# Side chains at the interface of a minibinder and a spondin domain

The starting design, a 72-residue minibinder, laid three strands against its target, a spondin domain-containing protein. Its first and third strands paired with target backbone, its second supplied hydrophobic side chains, and a helix added polar contacts. All structures and binding effects here were computed, not measured.

Target sequence: MSTTFTIQVYNYSGAPRNYLLFQTVPVPDGQPDIFANVYQSSGQISSGYDSQVTFEMTDEFFAVLGMNPTPLADKVKVTTGSAASVTLSSGETPPEQHGTLLSQLAEPNIFIGMGARDPSTQGIIPVATVPASPNYDFYFQPIVKYYIGTGDYEPGTVVNITEIGPVLEVDFTQLPGTTAVYTQGRDNNYTPGPPSDSEAAKGHKKK

Starting binder sequence: EALPIPYFVTRVERDDDDGGKALYLVMAFQKVKIGGKWYLKITLYPILVPDDPNAEREALRQAKEQVRRREQ

Computed backbone of the complex, before any changes:
């Protein structure tokens, strides 16, 4: 049984924003950093007038495998070729799963990583990826910890952290519930909760 | 505490001539504890086997043997 989490973001920054949801999956010391991929994107959200996005996600995770014509790098989009559900909290062994990964490439770039289900399409989006090295061990911490940024990215695209503005961290392992609400204000910083009366008045005045 | 290792077996479909061989990617994953934190450990085993009705089973068998040897 999976738990549903929500992150709600109000845009009172004074400009239209495209919000991005992604994760930075922790790795053990000594392992090279993994690539973070955009999990969900809001599209354009106007400023003020209760304009907002709500992202939904679960604690359901997948081990993913895929091929790409371009090596993993900032702003490269990848898609899941094959996925297997993983159990994060129970003693149950997941069943063995089978898949077919078609290679149309002479020299495919194979990646592995973690994925998450996109609630709008039910597809599995790669959210943390590394180039595959056969017979090497890779470690990923599957944790309900998320980040919000801004930018024009498609799901599966490797995040360039320098191009997404201020970043909001939402760590459900440290929050009392499964719903988090934030407002991006005129200084582009995020504050907990819906817009204040002062913020709401300012947003409406710009219209 | 470690969970039993589950496996995901996928066949790489190729257009070239591999001399009657099939390539399988066997992904092994396990929950492991490092420095007091739990991680998902993923290892990818590429296995080349004769392309016959037993290919998938044989690829999985060979991958499981590699896992066993690495755990000694």
């Amino acid at each position: 049984m999976s738990t549903t989490f929500t992150i709600q973001v109000y845009n009172y920054s004074g400009a239209p924003r495209n919000y991005l949801l992604f994760q930075t999956v922790p790795v053990p010391d000594g392992q090279p950093d993994i690539f973070a991929n955009v999990y969900q994107s809001s599209g354009q959200i106007s400023s003020g007038y209760d304009s907002q996005v709500t992202f939904e996600m679960t604690d359901e995770f997948f081990a993913v495998l895929g091929m790409n014509p371009t090596p993993l790098a900032d702003k490269v989009k990848v898609t899941t070729g094959s996925a297997a559900s993983v159990t994060l909290s129970s003693g149950e062994t997941p069943p063995e799963q089978h898949g077919t990964l078609l290679s149309q490439l002479a020299e495919p770039n194979i990646f592995i990583g973690m994925g998450a289900r996109d609630p709008s399409t039910q597809g599995i989006i790669p959210v943390a990826t590394v180039p595959a090295s056969p017979n090497y061990d890779f470690y990923f911490q599957p944790i309900v910890k998320y980040y919000i940024g801004t930018g024009d990215y498609e799901p599966g695209t490797v995040v360039n952290i320098t191009e997404i503005g201020p970043v909001l961290e939402v760590d459900f392992t440290q929050l009392p519930g499964t719903t988090a609400v934030y407002t991006q204000g005129r200084d582009n910083n995020y504050t907990p909760g819906p817009p204040s009366d002062s913020e709401a008045a300012k947003g409406h005045k710009k219209k | 505490e470690a969970l039993p290792i589950p496996y995901f077996v996928t066949r790489v479909e190729r257009d070239d001539d591999d001399g009657g061989k099939a390539l399988y990617l066997v992904m092994a994953f396990q929950k492991v504890k490092i420095g007091g934190k739990w991680y998902l450990k993923i290892t990818l085993y590429p296995i080349l086997v004769p392309d016959d009705p037993n290919a998938e089973r044989e690829a999985l068998r060979q991958a499981k043997e590699q896992v066993r040897r690495r755990e000694q």

## The first strand and the helix

The first variant changed binder arginine 11 to methionine and glutamate 56 to aspartate. Arg11 had made backbone hydrogen bonds with target Gly99 and Leu101, while Glu56, on the helix, had hydrogen-bonded to target His98. Predicted recognition of the target improved over the starting design, and this variant became the running best. Met11 only grazed target Leu102, and Asp56 made no lasting contact. The contacts did not explain the gain, and neither mutation could be credited alone.

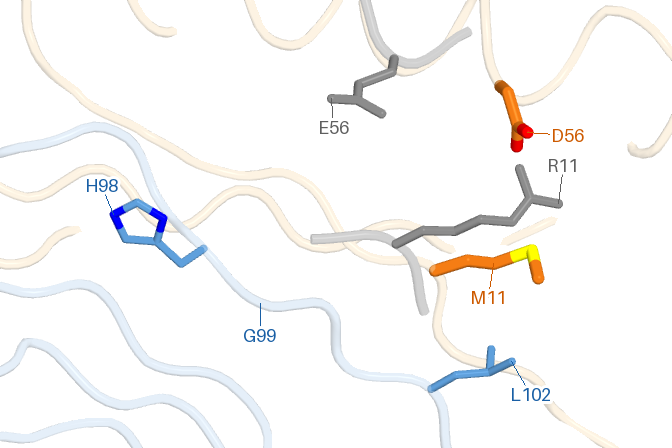
Arginine 11 to methionine and glutamate 56 to aspartate, with old side chains gray, new ones orange, and target His98, Gly99 and Leu102 blue. Only one of the repeated predictions is pictured each time, with dashes for its possible hydrogen bonds; a bond that most other predictions lack is treated as absent in the text.

Phenylalanine 8 to leucine replaced a first-strand ring that had touched target Leu65, Ser82 and Ala84. The computed effect on binding was favorable, and the mutation was carried forward. Leu8 lay against target Ser82, Ala83, Ala84 and Gln97, while binder Thr10 gained a hydrogen bond to target Ser82. The smaller side chain may have let the strand settle more snugly.

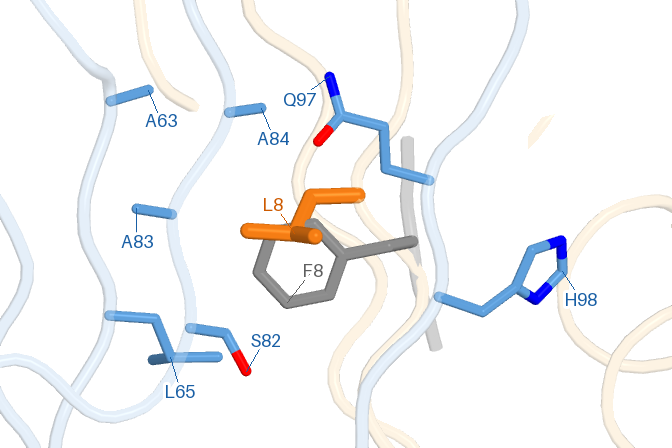
Phenylalanine 8 to leucine, with target Leu65, Ser82, Ala83, Ala84 and Gln97.

Glutamate 13 to lysine reversed the charge of a first-strand residue that had only brushed target Leu102. Under this mutation, predicted affinity hardly moved, and the running best stood. Lys13 made the same faint contact, suggesting that charge mattered little here.

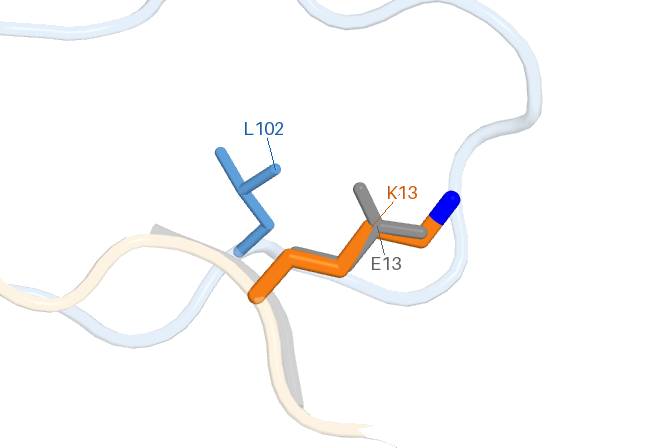
Glutamate 13 to lysine, beside target Leu102.

## Across the binder's sheet

Isoleucine 42 to tyrosine altered a third-strand residue nestled among target Ala63, Ile112, Gly113 and Phe140. The tyrosine form was predicted to grip less tightly than the running best and was dropped. Tyr42 kept those neighbors and reached target Met114, but binder Met27 and Phe29 lost touch with target Leu65 and Ala84, respectively. The larger ring probably crowded this hydrophobic patch.

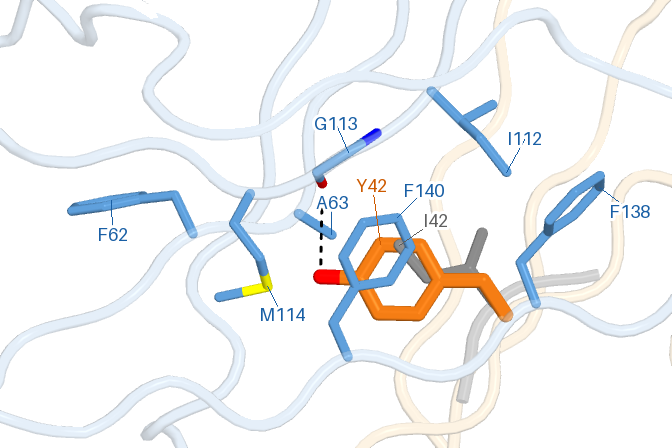
Isoleucine 42 to tyrosine, with target Ala63, Ile112, Gly113, Met114 and Phe140.

Tyrosine 39 to phenylalanine removed the hydroxyl from a third-strand ring resting on target Val27, Pro28 and Tyr139 through Gln141. When this mutation went in, modelled affinity roughly held, so Tyr39 stayed. Phe39 lost target Val27 and Pro28 but kept the rest, which suggested that the hydroxyl contributed little.

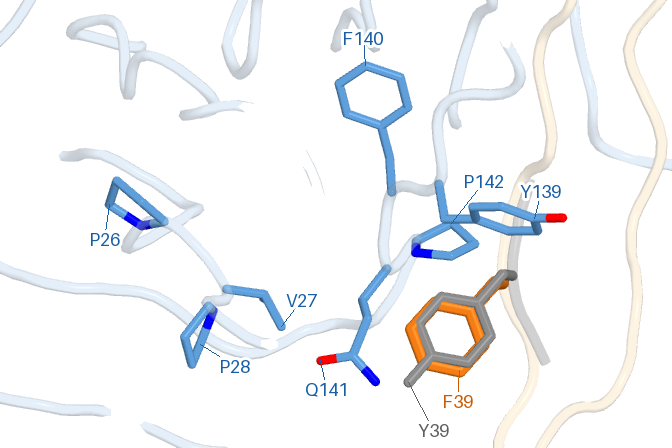
Tyrosine 39 to phenylalanine, with target Val27, Pro28 and Tyr139 through Gln141.

The next variant combined glutamate 13 to asparagine with leucine 25 to phenylalanine. Glu13 had skimmed target Leu102, and Leu25, on the second strand, had met target Leu65 and Ile110. Predicted recognition was poorer than in the running best, and neither mutation was kept. Asn13 lightly touched target Gln104 and Leu105, while Phe25 retained Ile110 but lost Leu65. The ring may have fitted less well than leucine, although it was not tested alone.

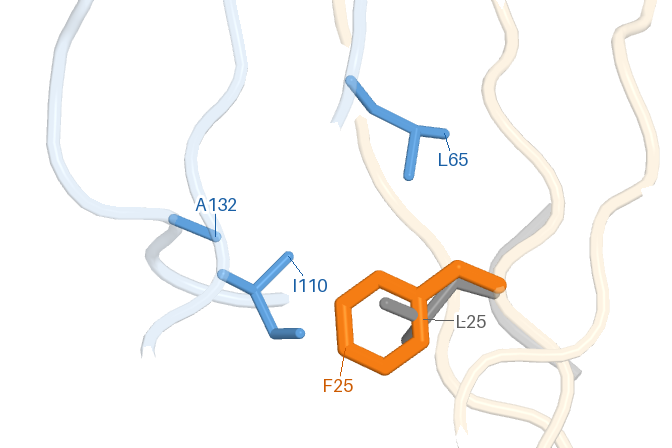
Leucine 25 to phenylalanine, with target Leu65, Ile110 and Ala132.

## Around the target's Val86 to Pro94 loop

Proline 6 to glutamine changed a first-strand residue that had leaned on target Thr93. The predicted effect on binding was favorable, making this the running best. Gln6 hydrogen-bonded to the backbone of target Ser85 and Thr87 and to the Thr87 side chain, and touched target Pro94. Binder Glu13 also paired with the backbone of target Leu101 and Ser103. Glutamine can donate hydrogen bonds where proline cannot, and it probably anchored this end of the strand.

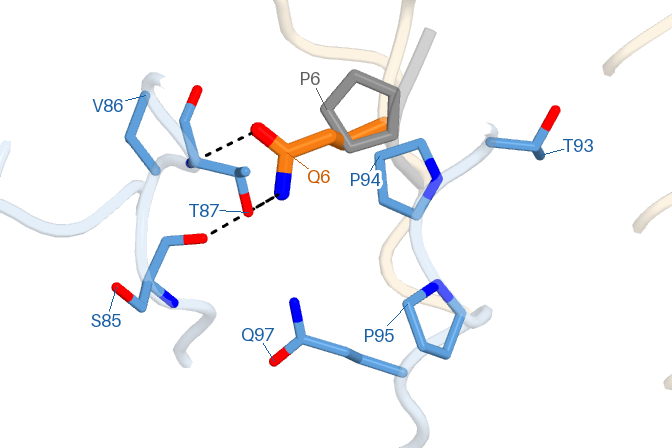
Proline 6 to glutamine, with target Ser85, Thr87, Thr93 and Pro94.

Leucine 40 to tyrosine came together with leucine 60 to phenylalanine. Leu40, on the third strand, had contacted target Ala63 and Val86, and Leu60, on the helix, target Glu96. Under these mutations, computed affinity moved downward, and both were discarded. Phe60 still touched Glu96, while Tyr40 lay against target Leu88, Phe140 and Pro142. Binder Gln6 lost its hydrogen bonds, perhaps because the tyrosine disturbed the target loop.

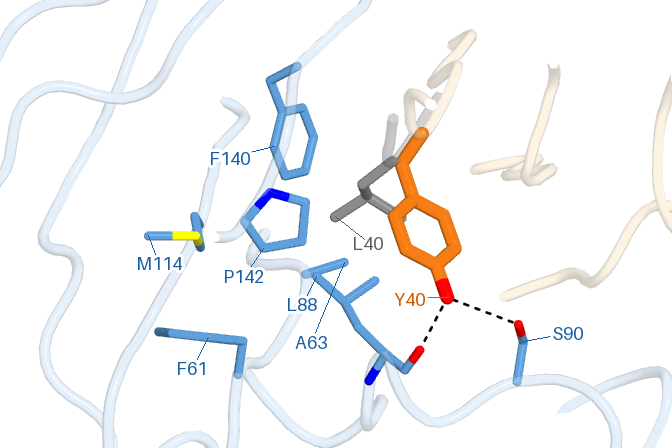
Leucine 40 to tyrosine, with target Ala63, Leu88, Phe140 and Pro142.

Phenylalanine 29 to arginine was paired with lysine 41 to methionine. Second-strand Phe29 had covered target Ala63, Ala84 and Val86, while third-strand Lys41 had touched target Tyr139 and formed a salt bridge with target Asp137. This form was predicted to grip far less tightly and was rejected. The binder shifted on the target, Arg29 kept only Ala63, Met41 lacked the salt bridge, and binder Gln6 lost some of its hydrogen bonds. Placing a charge on a nonpolar patch and removing a charge pair could both have contributed.

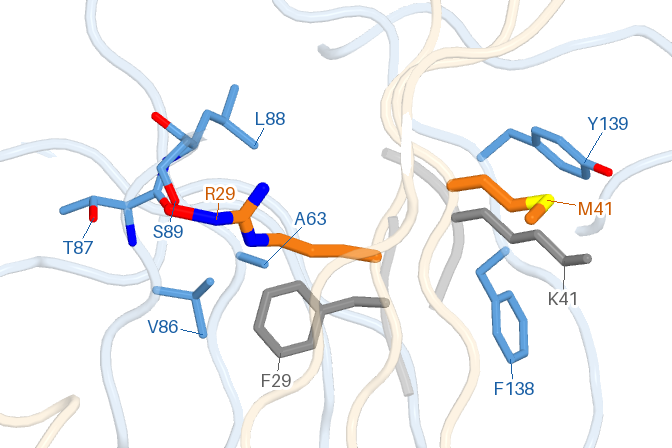
Phenylalanine 29 to arginine and lysine 41 to methionine, with target Ala63, Val86 and Tyr139.

## The flanks near target His98 and Tyr139

Valine 9 to isoleucine accompanied tyrosine 39 to leucine. First-strand Val9 had touched target His98 and paired with the backbone of target Gln97 and Gly99; Tyr39 had spanned target Val27, Pro28 and Tyr139 through Gln141. When both went in, predicted affinity stayed about level, and the running best remained. Ile9 kept His98 and Gly99, and Leu39 kept Tyr139 and Gln141. New contacts from binder Met27 and Leu40 may have offset the losses.

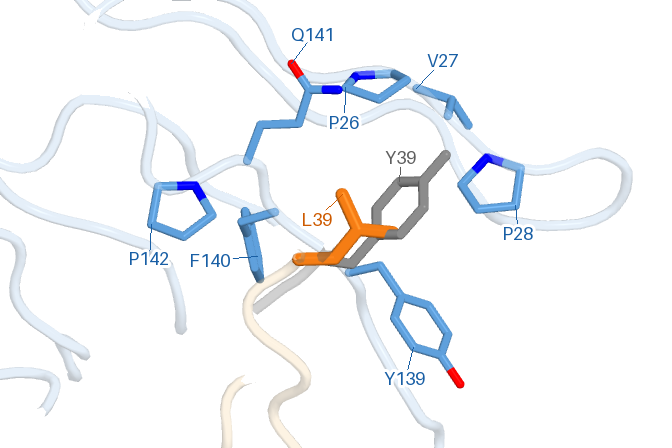
Tyrosine 39 to leucine, with target Val27, Pro28, Tyr139 and Gln141.

Tyrosine 39 to phenylalanine was then repeated with binder Gln6 present, the tyrosine still bridging those two target segments. Modelled recognition was about equal to that of the running best, and Tyr39 was retained. This time Phe39 preserved all of the tyrosine's contacts, again implying a dispensable hydroxyl.

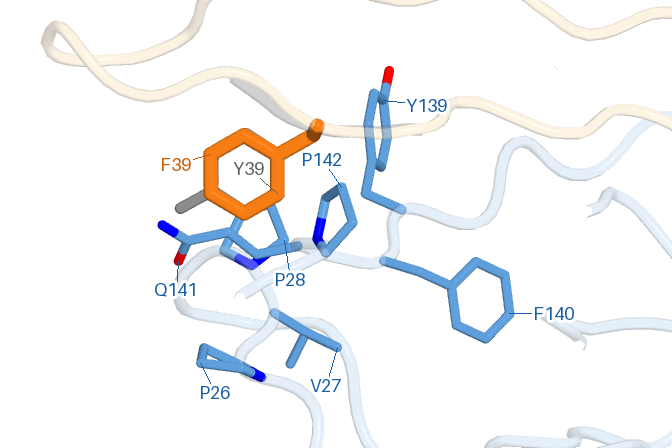
Tyrosine 39 to phenylalanine, with target Pro26 through Pro28 and Tyr139 through Pro142.

Aspartate 56 to asparagine neutralized a helix residue that by then rested against target His98. The computed effect on binding was essentially null, so Asp56 stayed. Asn56 hydrogen-bonded to His98, but such a bond may merely have replaced one with water.

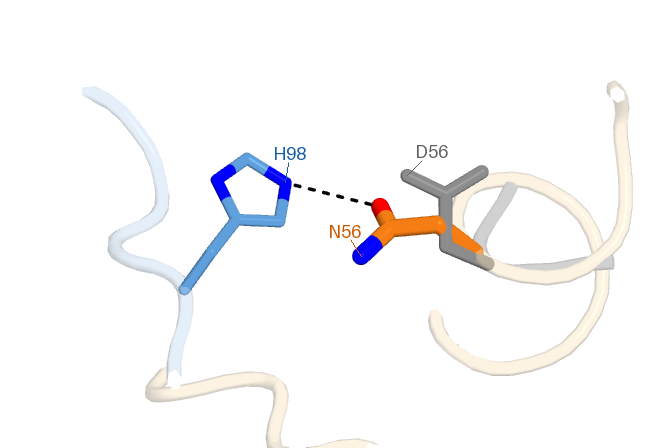
Aspartate 56 to asparagine, beside target His98.

## The hydrophobic center and its rim

Leucine 40 to tyrosine was next made alone, replacing the side chain that met target Ala63 and Val86. Under this mutation, predicted affinity moved downward, and Leu40 was kept. Tyr40 reached target Leu88, Phe140 and Pro142 and hydrogen-bonded to the backbone of target Ser89, while binder Gln6 again lost its hydrogen bonds. The tyrosine alone was thus enough for that loss, which probably outweighed its new contacts.

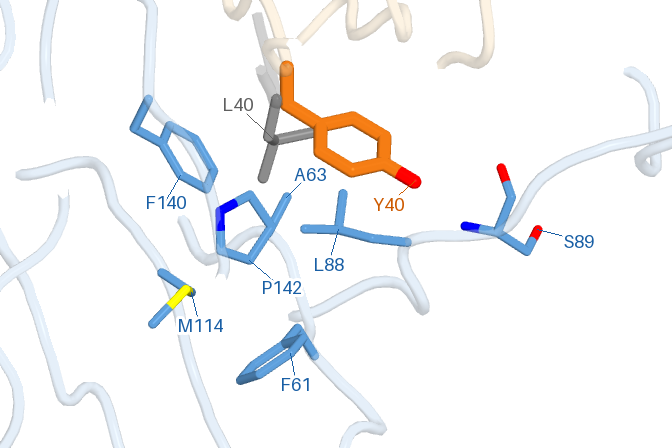
Leucine 40 to tyrosine, with target Leu88, Ser89, Phe140 and Pro142.

Isoleucine 5 to valine shortened a binder loop residue that had no consistent partner on the target. The valine form was predicted to grip about as tightly as the running best and was not adopted. Val5 brushed target Pro94, which binder Pro4 now also touched, but these contacts seemed too peripheral to matter.

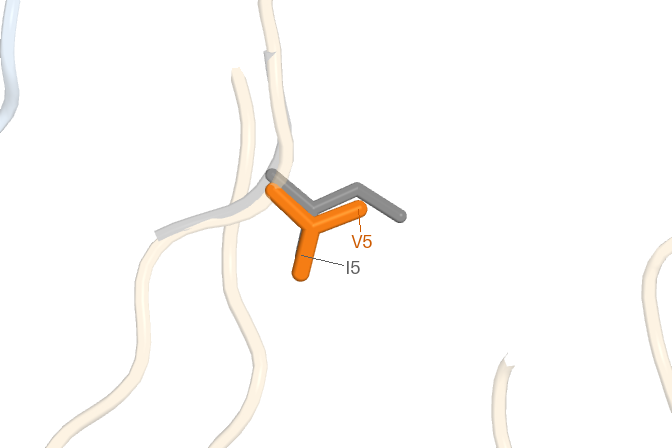
Isoleucine 5 to valine, with no target residue near enough to be drawn.

Methionine 27 to tryptophan was combined with leucine 40 to arginine. Second-strand Met27 had lain along target Ala63, Val64 and Leu65, and Leu40 against target Ala63 and Val86. When these went in, predicted affinity fell sharply, and both were dropped. Trp27 kept the same partners, whereas Arg40 turned to target Leu88 and Pro142, hydrogen-bonding to the Leu88 backbone. Binder Gln6 lost its hydrogen bonds once more. Arginine may have unsettled the loop as tyrosine appeared to, though the bulk of tryptophan could have shared the blame.

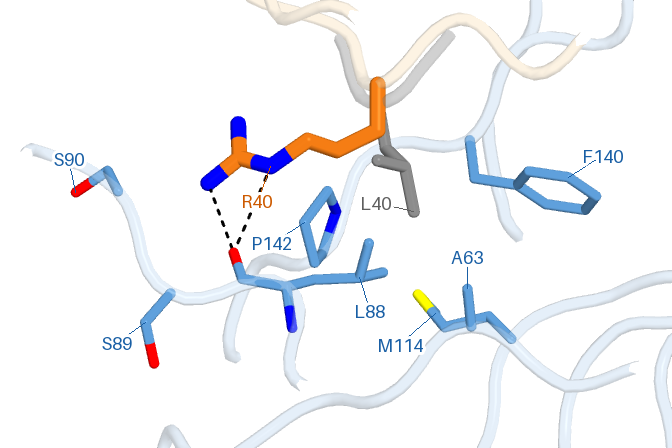
Leucine 40 to arginine, with target Ala63, Leu88, Phe140 and Pro142.

Valine 9 to isoleucine was also made alone, where valine had touched target His98 and paired with target Gln97 and Gly99. Predicted recognition was about equal to that of the running best, which stood. Ile9 kept those contacts and added target Glu96, while binder Glu13 lost its backbone pairing. The gains and losses may have cancelled.

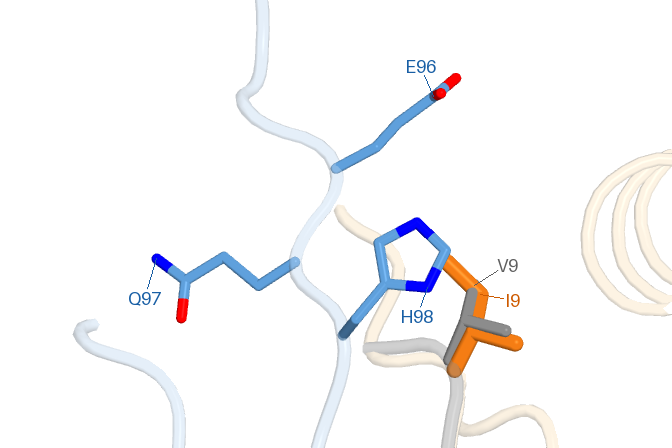
Valine 9 to isoleucine, with target Glu96, Gln97 and His98.

## The whole interface

The overall best design carried proline 6 to glutamine, phenylalanine 8 to leucine, arginine 11 to methionine and glutamate 56 to aspartate. It was predicted to bind far better than the start, with a confidently modelled interface.

Final binder sequence: EALPIQYLVTMVERDDDDGGKALYLVMAFQKVKIGGKWYLKITLYPILVPDDPNADREALRQAKEQVRRREQ

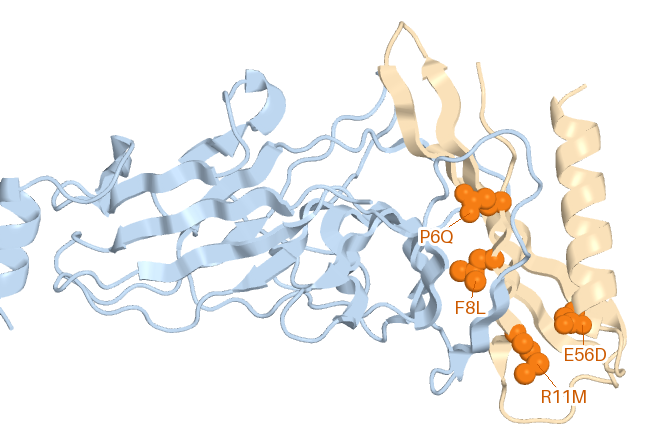
The final complex, with the target pale blue, the binder pale orange, and side chains that differ from the start as orange spheres.

The predictions favored a binder whose outer strands paired with target backbone along Gln97 to Ser103 and Asn135 to Phe140. On the binder's first strand, they preferred a hydrogen-bonding glutamine at position 6 and leucine over phenylalanine at position 8; Met11 and Asp56 were supported only as a pair. Binder positions 5, 9, 13, 39 and 56 each accepted substitution with little predicted effect.

At the center, the predictions favored keeping the binder's aliphatic Leu40 and Ile42 and avoiding tyrosine at either position. On the less direct evidence of paired mutations, they also favored hydrophobic Leu25, Met27 and Phe29, along with Lys41 opposite target Asp137. They disfavored extra bulk or arginine on this nonpolar face, particularly where it cost binder Gln6 its hold on the target loop.